# A minibinder against a Streptomyces peptidase inhibitor

A tryptophan in a loop is the landmark of this site, its broad indole ring offering a surface for a helix to lean on. It belongs to our target, a peptidase inhibitor family I36 protein from Streptomyces. The binder is a helical miniprotein of 89 residues. All structures and binding changes here are a computational model's predictions, and none is measured.

Target sequence: MIRRRIACLALLTSAVTATGMATASAAPGDTMNMCGSQLTPAGYVDTQWWNSWSCGSGTFNPNMKQIKQLTGYPVGTEVNACASTWPPAGWTITRSYYSGACRYSAVPSFDPNSWTLRRTS

Starting binder: QQSEPEREFNRRRLENIAEEIEYYEELLKAFDASGGSGSSSSSSSSSESLYRIVAKSYSQHKKLFKALAEENGDSPRVARLLRRLRREA

The two are predicted to dock like this:
Amino acid sequence: MIRRRIACLALLTSAVTATGMATASAAPGDTMNMCGSQLTPAGYVDTQWWNSWSCGSGTFNPNMKQIKQLTGYPVGTEVNACASTWPPAGWTITRSYYSGACRYSAVPSFDPNSWTLRRTS
Amino acid sequence: QQSEPEREFNRRRLENIAEEIEYYEELLKAFDASGGSGSSSSSSSSSESLYRIVAKSYSQHKKLFKALAEENGDSPRVARLLRRLRREA
């Protein structure tokens, strides 16, 4: 009784809230740029890093990142991402590799810095 | 609900950010020592613009470090830096 009615009401409430936020700024695969010194929001991963003067580029270290929304992709989707932010729940790291687009550390290295992520749940 | 791999990942990230903070501190000291903090012709030069960009990056990195370390700061280096940054606030 309570579970069924609460679920119906919760779905309607969630749809209104999600419509207001998700429609305005985020769908799966949407990207935006932000300074690397800021936390990547929940549901996003980092996909590129570079140097931008607006983020304090006195050293040419990478300090700007592109982030990508992963919320809403179906199970089985694969996305390549930088190993600079832990994947959202339901995503599994299936490969680890080096990419020049993901040099997010000020300490130079050719160690693996990128992942292929697969949504598994 | 952090798994051990996620905890290790966050620890490594915090240590990398701590290195970046220390690097920015050395750059800012070098600017101060050279008089590049703006005592002479401070408003006009590329040196002042670069100083402000580095100072902004330093401030942003300290904020990021504090935010991550509140949940994940269990290494000695991270803990020492976190204590220092809190005293300076």
């Amino acid at each position: 009784m309570i579970r069924r009615r609460i679920a119906c009401l919760a779905l309607l409430t969630s749809a209104v809230t999600a419509t207001g936020m998700a429609t305005a700024s985020a769908a799966p695969g949407d990207t935006m740029n932000m300074c690397g010194s800021q936390l990547t929001p929940a549901g996003y991963v980092d996909t590129q890093w570079w140097n931008s003067w607006s983020c304090g580029s006195g050293t040419f270290n990478p300090n700007m990142k592109q982030i990508k929304q992963l919320t809403g992709y179906p199970v089985g989707t694969e996305v390549n991402a930088c190993a600079s932010t832990w994947p959202p729940a339901g995503w599994t790291i299936t490969r680890s590799y080096y990419s020049g687009a993901c040099r997010y550390s000020a300490v130079p290295s050719f160690d693996p810095n990128s992942w292929t992520l697969r949504r598994t749940s | 609900q952090q798994s051990e791999p996620e905890r290790e990942f966050n620890r490594r990230r915090l240590e990398n950010i701590a290195e970046e903070i220390e690097y920015y501190e050395e750059l800012l000291k070098a600017f101060d020592a050279s008089g590049g903090s703006g005592s002479s012709s401070s408003s006009s030069s590329s040196s002042e613009s670069l100083y402000r960009i580095v100072a902004k990056s330093y401030s942003q990195h300290k904020k990021l470090f504090k935010a991550l370390a509140e949940e994940n700061g269990d290494s000695p280096r991270v803990a020492r830096l976190l204590r220092r940054l809190r005293r300076e606030a």

At the start, the binder's first helix lays P5, E6 and F9 against that tryptophan, target W86, while binder R13 hydrogen-bonds to the backbone of target S84. On the second helix, L64 and L68 rest on target S37 and L39. Each step makes replacements in the template, meaning the best design so far, and is compared with it.

## Step 1: E6->D, N16->I, I53->L

Binder E6 lies against target W86, N16 has no steady partner, and I53 grazes target G58. With all three replaced, computed binding drops sharply, and the template stays.

The model cannot place this variant reliably. Aspartate is one carbon shorter than glutamate and may fall short of the indole, but any of the replacements could be responsible.

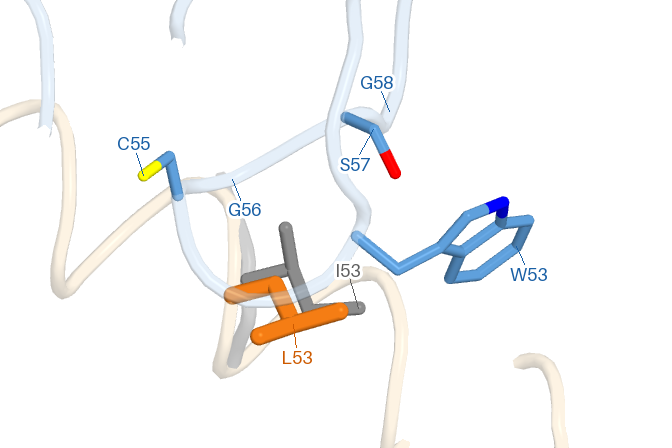
I53->L near target C55 to G58, overlaid on the earlier pose, with the old side chain gray, the new one orange and target residues blue. Throughout, dashed lines are the polar contacts of just the one model drawn; the discussion ignores those that don't recur across predictions.

## Step 2: P5->D, N16->L, E19->K

Of these binder residues, only P5 has a steady contact, with target W86. Computed binding is essentially unchanged, so nothing is carried forward.

D5 still meets W86, L16 picks up target S105, and K19 finds no partner. The proline ring seems dispensable, and an added contact need not bring a net gain.

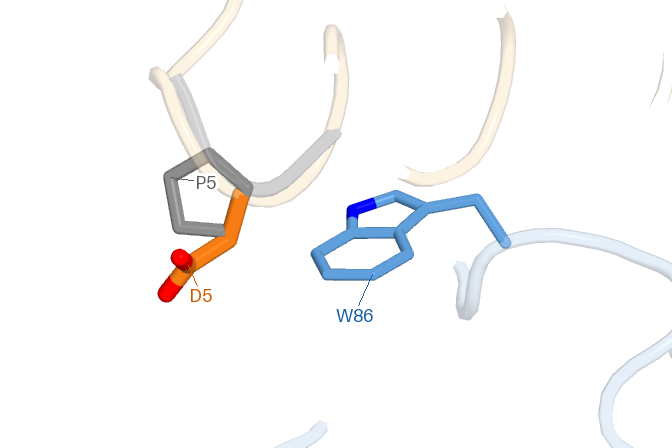
P5->D beside target W86.

## Step 3: E6->Q, K56->Q

Binder E6 leans on target W86, while K56 has no regular contact in this template. The double glutamine variant is a poorer predicted binder and is set aside.

No dependable pose emerges. Each replacement removes a charge, and this step cannot separate their effects.

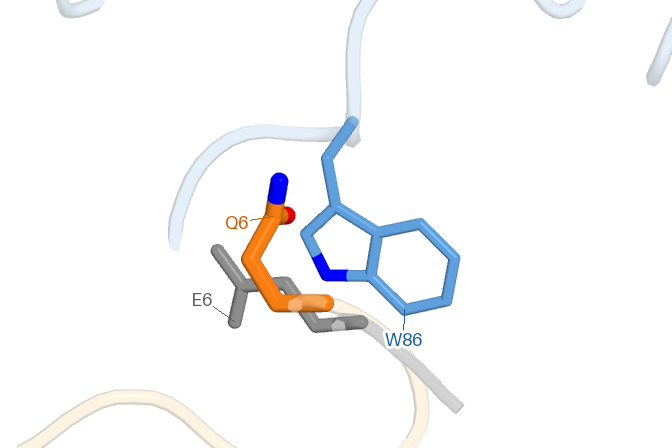
E6->Q beside target W86, overlaid on the earlier pose.

## Step 4: E6->R, F9->I

Both positions face target W86, and binder F9 also covers target A83, T85 and W115. The calculation strongly disfavors the pair, leaving the template as it is.

The variant's placement is uncertain. Arginine reverses a charge, and isoleucine puts a compact branch where a flat ring was. Either could disturb the fit around the tryptophans.

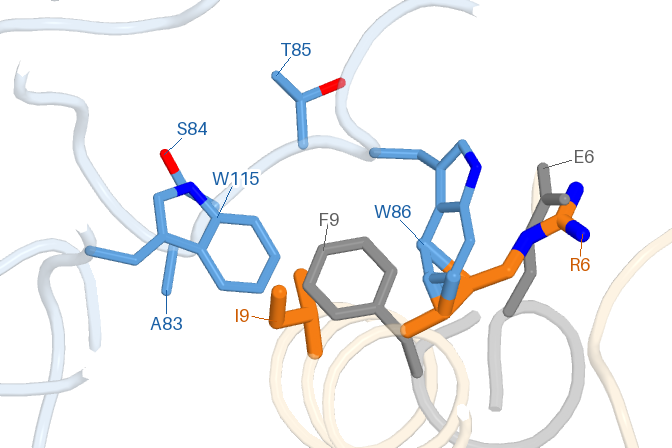
F9->I and E6->R by target A83 to W86 and W115.

## Step 5: K56->I, L64->A

Binder K56 has no steady partner, and L64 sits against target S37. Computed binding hardly moves, and we keep the template.

I56 also stays out of steady contact, while A64 still reaches S37. A methyl group appears to be enough against this small serine.

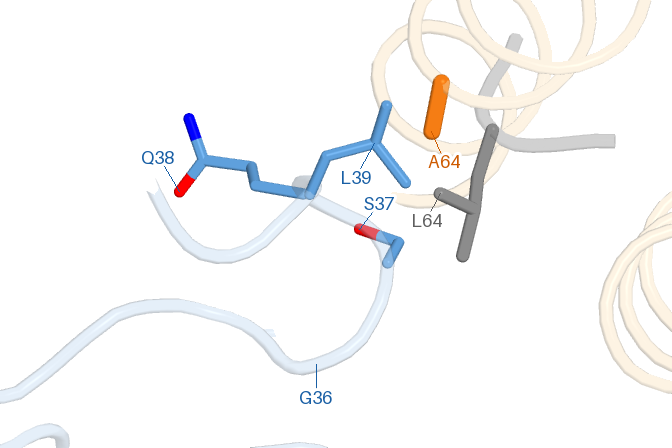
L64->A by target G36 to L39.

## Step 6: F9->N

Binder F9 spans target A83, T85, W86 and W115. With asparagine there, computed binding goes down, and the replacement is dropped.

The model no longer settles on a pose. Since nothing else changes, the loss belongs to position 9. A small polar amide probably cannot supply the nonpolar surface that a phenyl ring presents to two tryptophans.

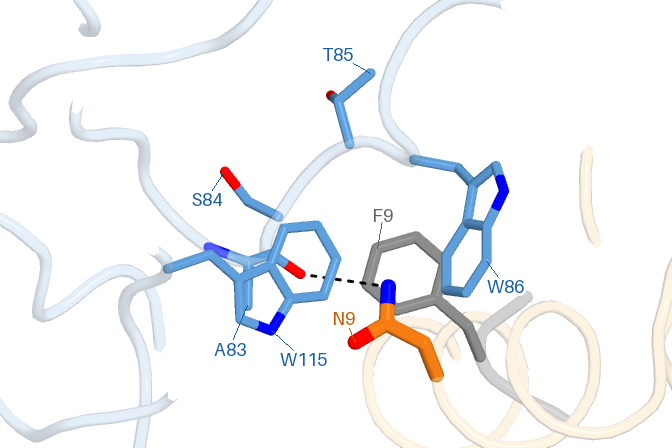
F9->N by target A83 to W86 and W115.

## Step 7: G35->I

Binder G35, in the first helix, makes no steady contact with the target. The isoleucine variant is a better predicted binder and becomes the template.

I35 has no steady contact either, so its own interactions with the target do not explain the gain. Replacing glycine restricts the backbone, which might steady the binder. The new template's model does show a broader interface, including binder E20 at target S105 and binder I53 along target G58 to F60.

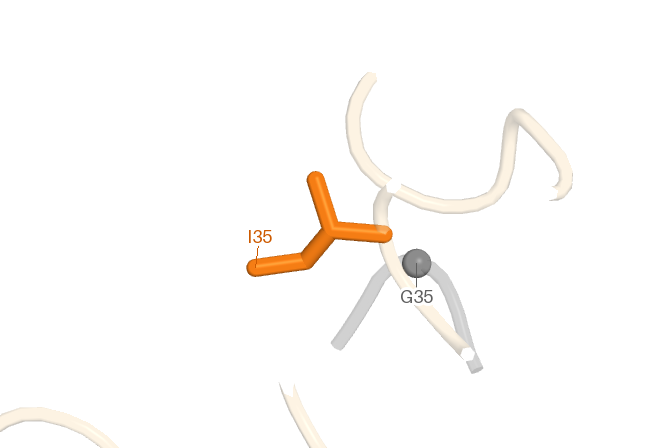
G35->I, with the old binder overlaid on the new pose and no target residue near enough to draw.

## Step 8: E20->R, K56->S

In this template, binder E20 hydrogen-bonds to target S105, and binder K56 lies along target G56 and T59. The calculation disfavors these replacements, so neither is kept.

R20 preserves the bond to S105, and S56 keeps T59 but loses G56. The cost could come from that lost packing or from the reversed charge at 20. Retaining a hydrogen bond does not make two residues equivalent.

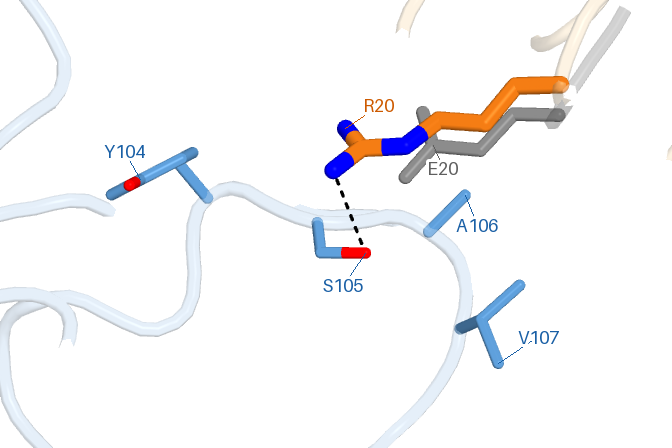
E20->R by target Y104 to V107.

## Step 9: R13->W, S57->T

Binder R13 bonds to the backbone of target S84 and rests against S84 and Y104. Binder S57 hydrogen-bonds to target N61. Computed binding falls steeply, and the template stands.

No trustworthy pose is found. Tryptophan lacks arginine's flexible reach and charged tip, a plausible cause, although threonine's extra methyl could also crowd its surroundings.

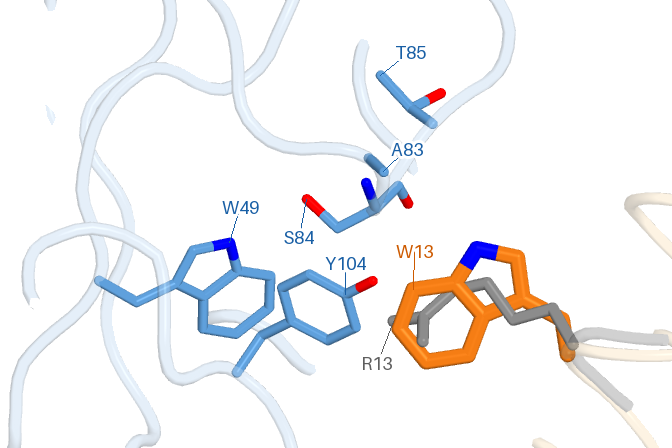
R13->W among target W49, A83 to T85 and Y104.

## Step 10: E6->Q, I53->E, D74->G

Binder E6 touches target W86, I53 covers target G58, T59 and F60, and D74 sits in a loop without a steady partner. The result is a much poorer predicted binder, which is discarded.

Its position on the target is unresolved. A carboxylate at 53 would be costly to bury against F60, but the other replacements may matter as much.

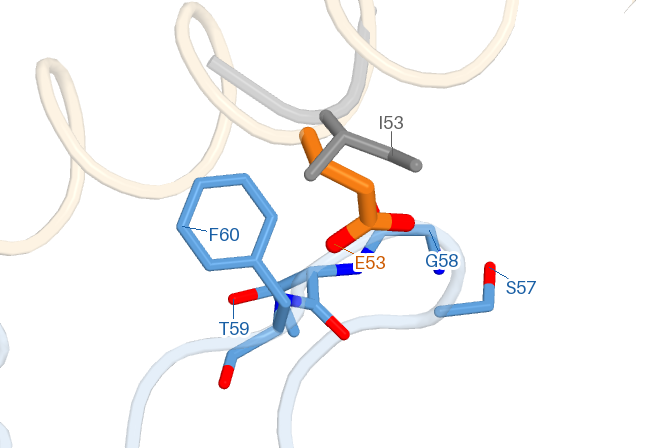
I53->E by target S57 to F60, overlaid on the earlier pose.

## Step 11: I53->L, S57->P

Binder I53 lines the target's G58 to F60 stretch, and binder S57 bonds to target N61. Down goes computed binding, with no change of template.

L53 only brushes G58, and P57 has no steady partner. Proline lacks both serine's hydroxyl and the backbone NH that a helix needs. It may therefore distort the second helix, so the lost packing cannot be assigned to leucine alone.

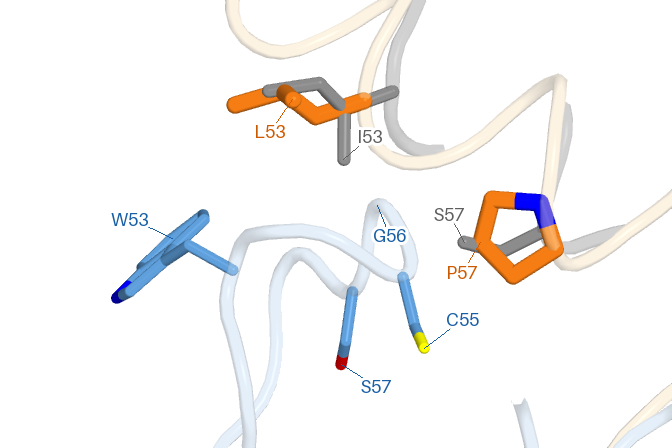
I53->L and S57->P near target W53 and C55 to S57, with the old binder overlaid on the new pose.

## Step 12: E6->D, R13->L, L68->V

Binder E6 meets target W86, R13 engages target S84 and Y104, and L68 rests on target L39. This combination is heavily disfavored by the calculation and goes no further.

The model gives no secure placement. All three side chains become shorter, and leucine's cannot donate a hydrogen bond to S84, so several contacts may weaken together.

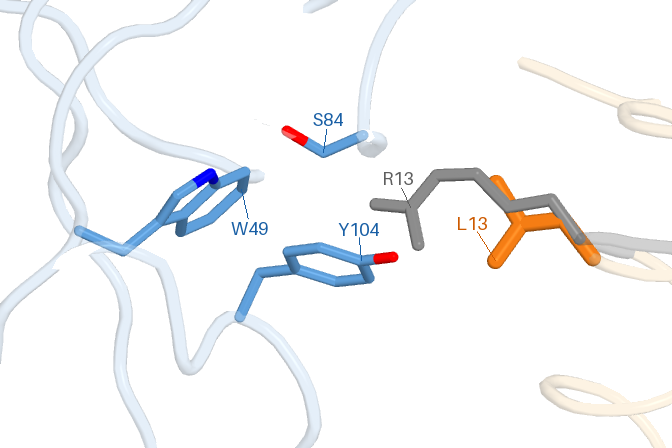
R13->L by target W49, S84 and Y104, overlaid on the earlier pose.

## Step 13: A67->S

Binder A67 sits against target L39. Adding a hydroxyl makes a far poorer predicted binder, so alanine stays.

The pose becomes unreliable. A likely reason is that the hydroxyl gives up water beside a leucine that cannot hydrogen-bond to it. Serine also supports a helix less well than alanine.

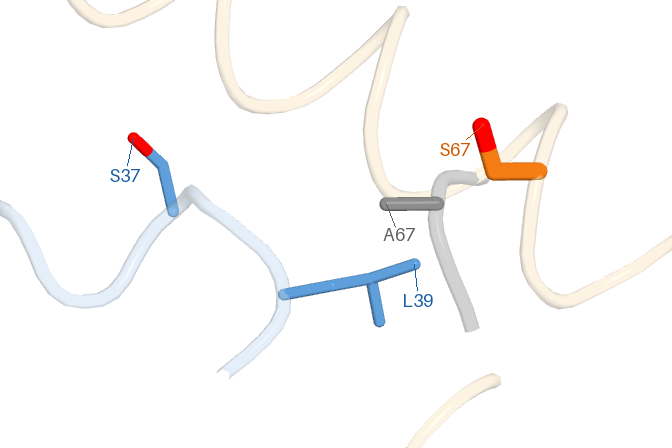
A67->S by target S37 and L39.

## Step 14: E6->Q

Binder E6, against target W86, is now replaced on its own. Computed binding goes down a long way, and the template keeps its glutamate.

Again the model cannot place the binder. Glutamine is nearly the same size, which points to the charge, although no salt bridge to the target is seen to explain it. This replacement could account for the losses in steps 3 and 10.

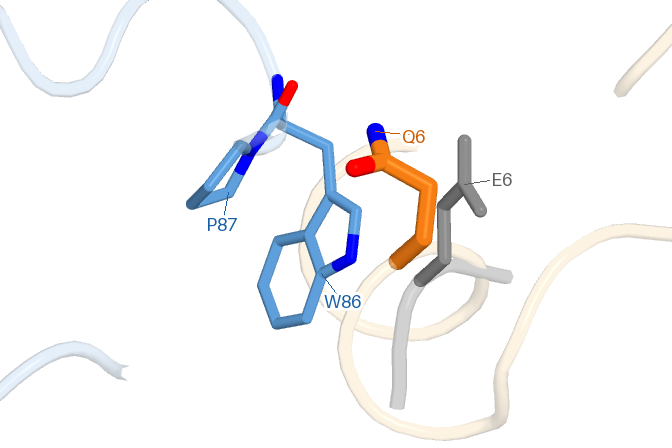
E6->Q by target W86 and P87, overlaid on the earlier pose.

## Step 15: E6->A, F9->Y, R13->Q

Together, these binder residues cover target A83 to W86, Y104 and W115. The calculation strongly disfavors the triple replacement, and it is not retained.

There is no reliable pose to inspect. Two charges disappear and the ring gains a hydroxyl. Given step 14, losing E6 may suffice, so tyrosine itself remains unjudged.

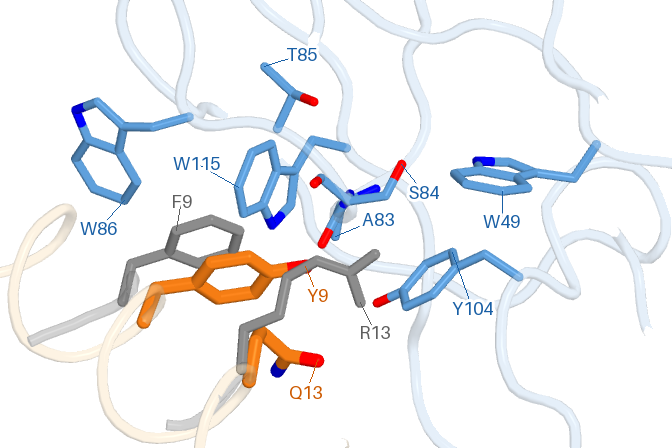
F9->Y and R13->Q among target A83 to W86, Y104 and W115, overlaid on the earlier pose.

## Step 16: V54->A, K56->N

Binder V54 presses on target F60, and binder K56 runs along target G56 and T59. Computed binding goes up markedly, and both replacements join G35->I in the template.

N56 hydrogen-bonds to target S57 and the backbone of target G58, while A54 only skims F60. A short amide seems suited to this glycine-rich loop, whose backbone is accessible, and alanine may give the helix room to settle. Neither replacement is tested alone, so the credit belongs to the pair.

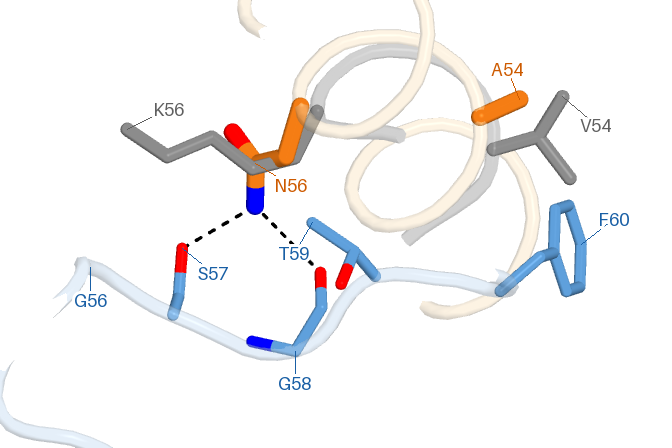
K56->N and V54->A along target G56 to F60.

## Step 17: S34->G, H61->T, R86->L

Binder H61 lies against target N61, while binder S34 and R86 have no steady target contacts. The calculation favors this variant, and it becomes the template.

T61 makes only glancing contact with N61, G34 and L86 gain no partners, and binder N56 loses its bond to target S57. The contacts do not explain the improvement, though they suggest that this bond is dispensable.

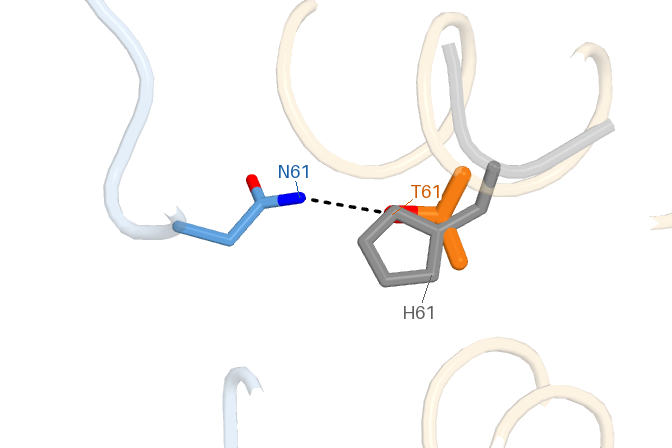
H61->T beside target N61.

## The final design

The step 17 design is the best overall, a far better predicted binder than the start, with a confidently modelled interface. It carries S34->G, G35->I, V54->A, K56->N, H61->T and R86->L.

Final binder: QQSEPEREFNRRRLENIAEEIEYYEELLKAFDAGIGSGSSSSSSSSSESLYRIAANSYSQTKKLFKALAEENGDSPRVARLLRRLLREA

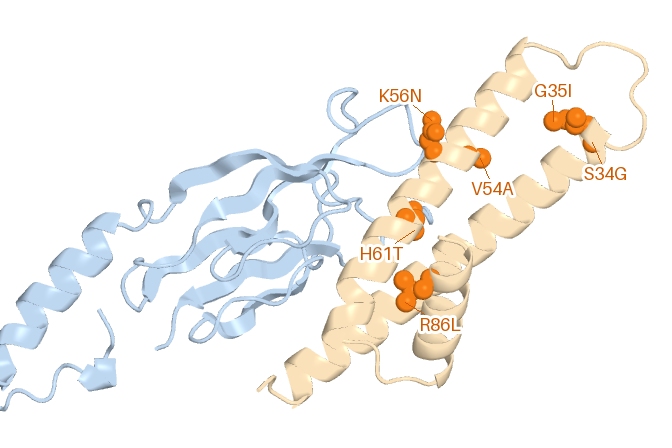
The final complex, with the target pale blue, the binder pale orange and side chains that differ from the start as orange spheres.

## What this target wants

On the binder's first helix, the predictions favor glutamate at 6 against target W86 and phenylalanine at 9 against W86 and W115. Arginine at 13 reaches the target's S84 backbone and Y104, and E20 bonds to target S105 and A106. Keeping these two looks prudent, though neither is replaced alone.

On the second helix, the favored design sets nonpolar L50 and I53 against target F60, with a small alanine at 54. Polar N56, S57 and Q60 bond to the backbone of target G58, F60 and C55, respectively. Binder A67 and L68 give target L39 a nonpolar partner, while positions 5 and 64 appear more tolerant.

The clearest things to avoid, according to the calculation, are glutamine at 6, asparagine at 9 and serine at 67. Charge at 53 and proline at 57 are also suspect, on evidence from combined replacements. Positions outside the interface deserve attention too, since isoleucine at 35 raises computed binding without any steady target contact.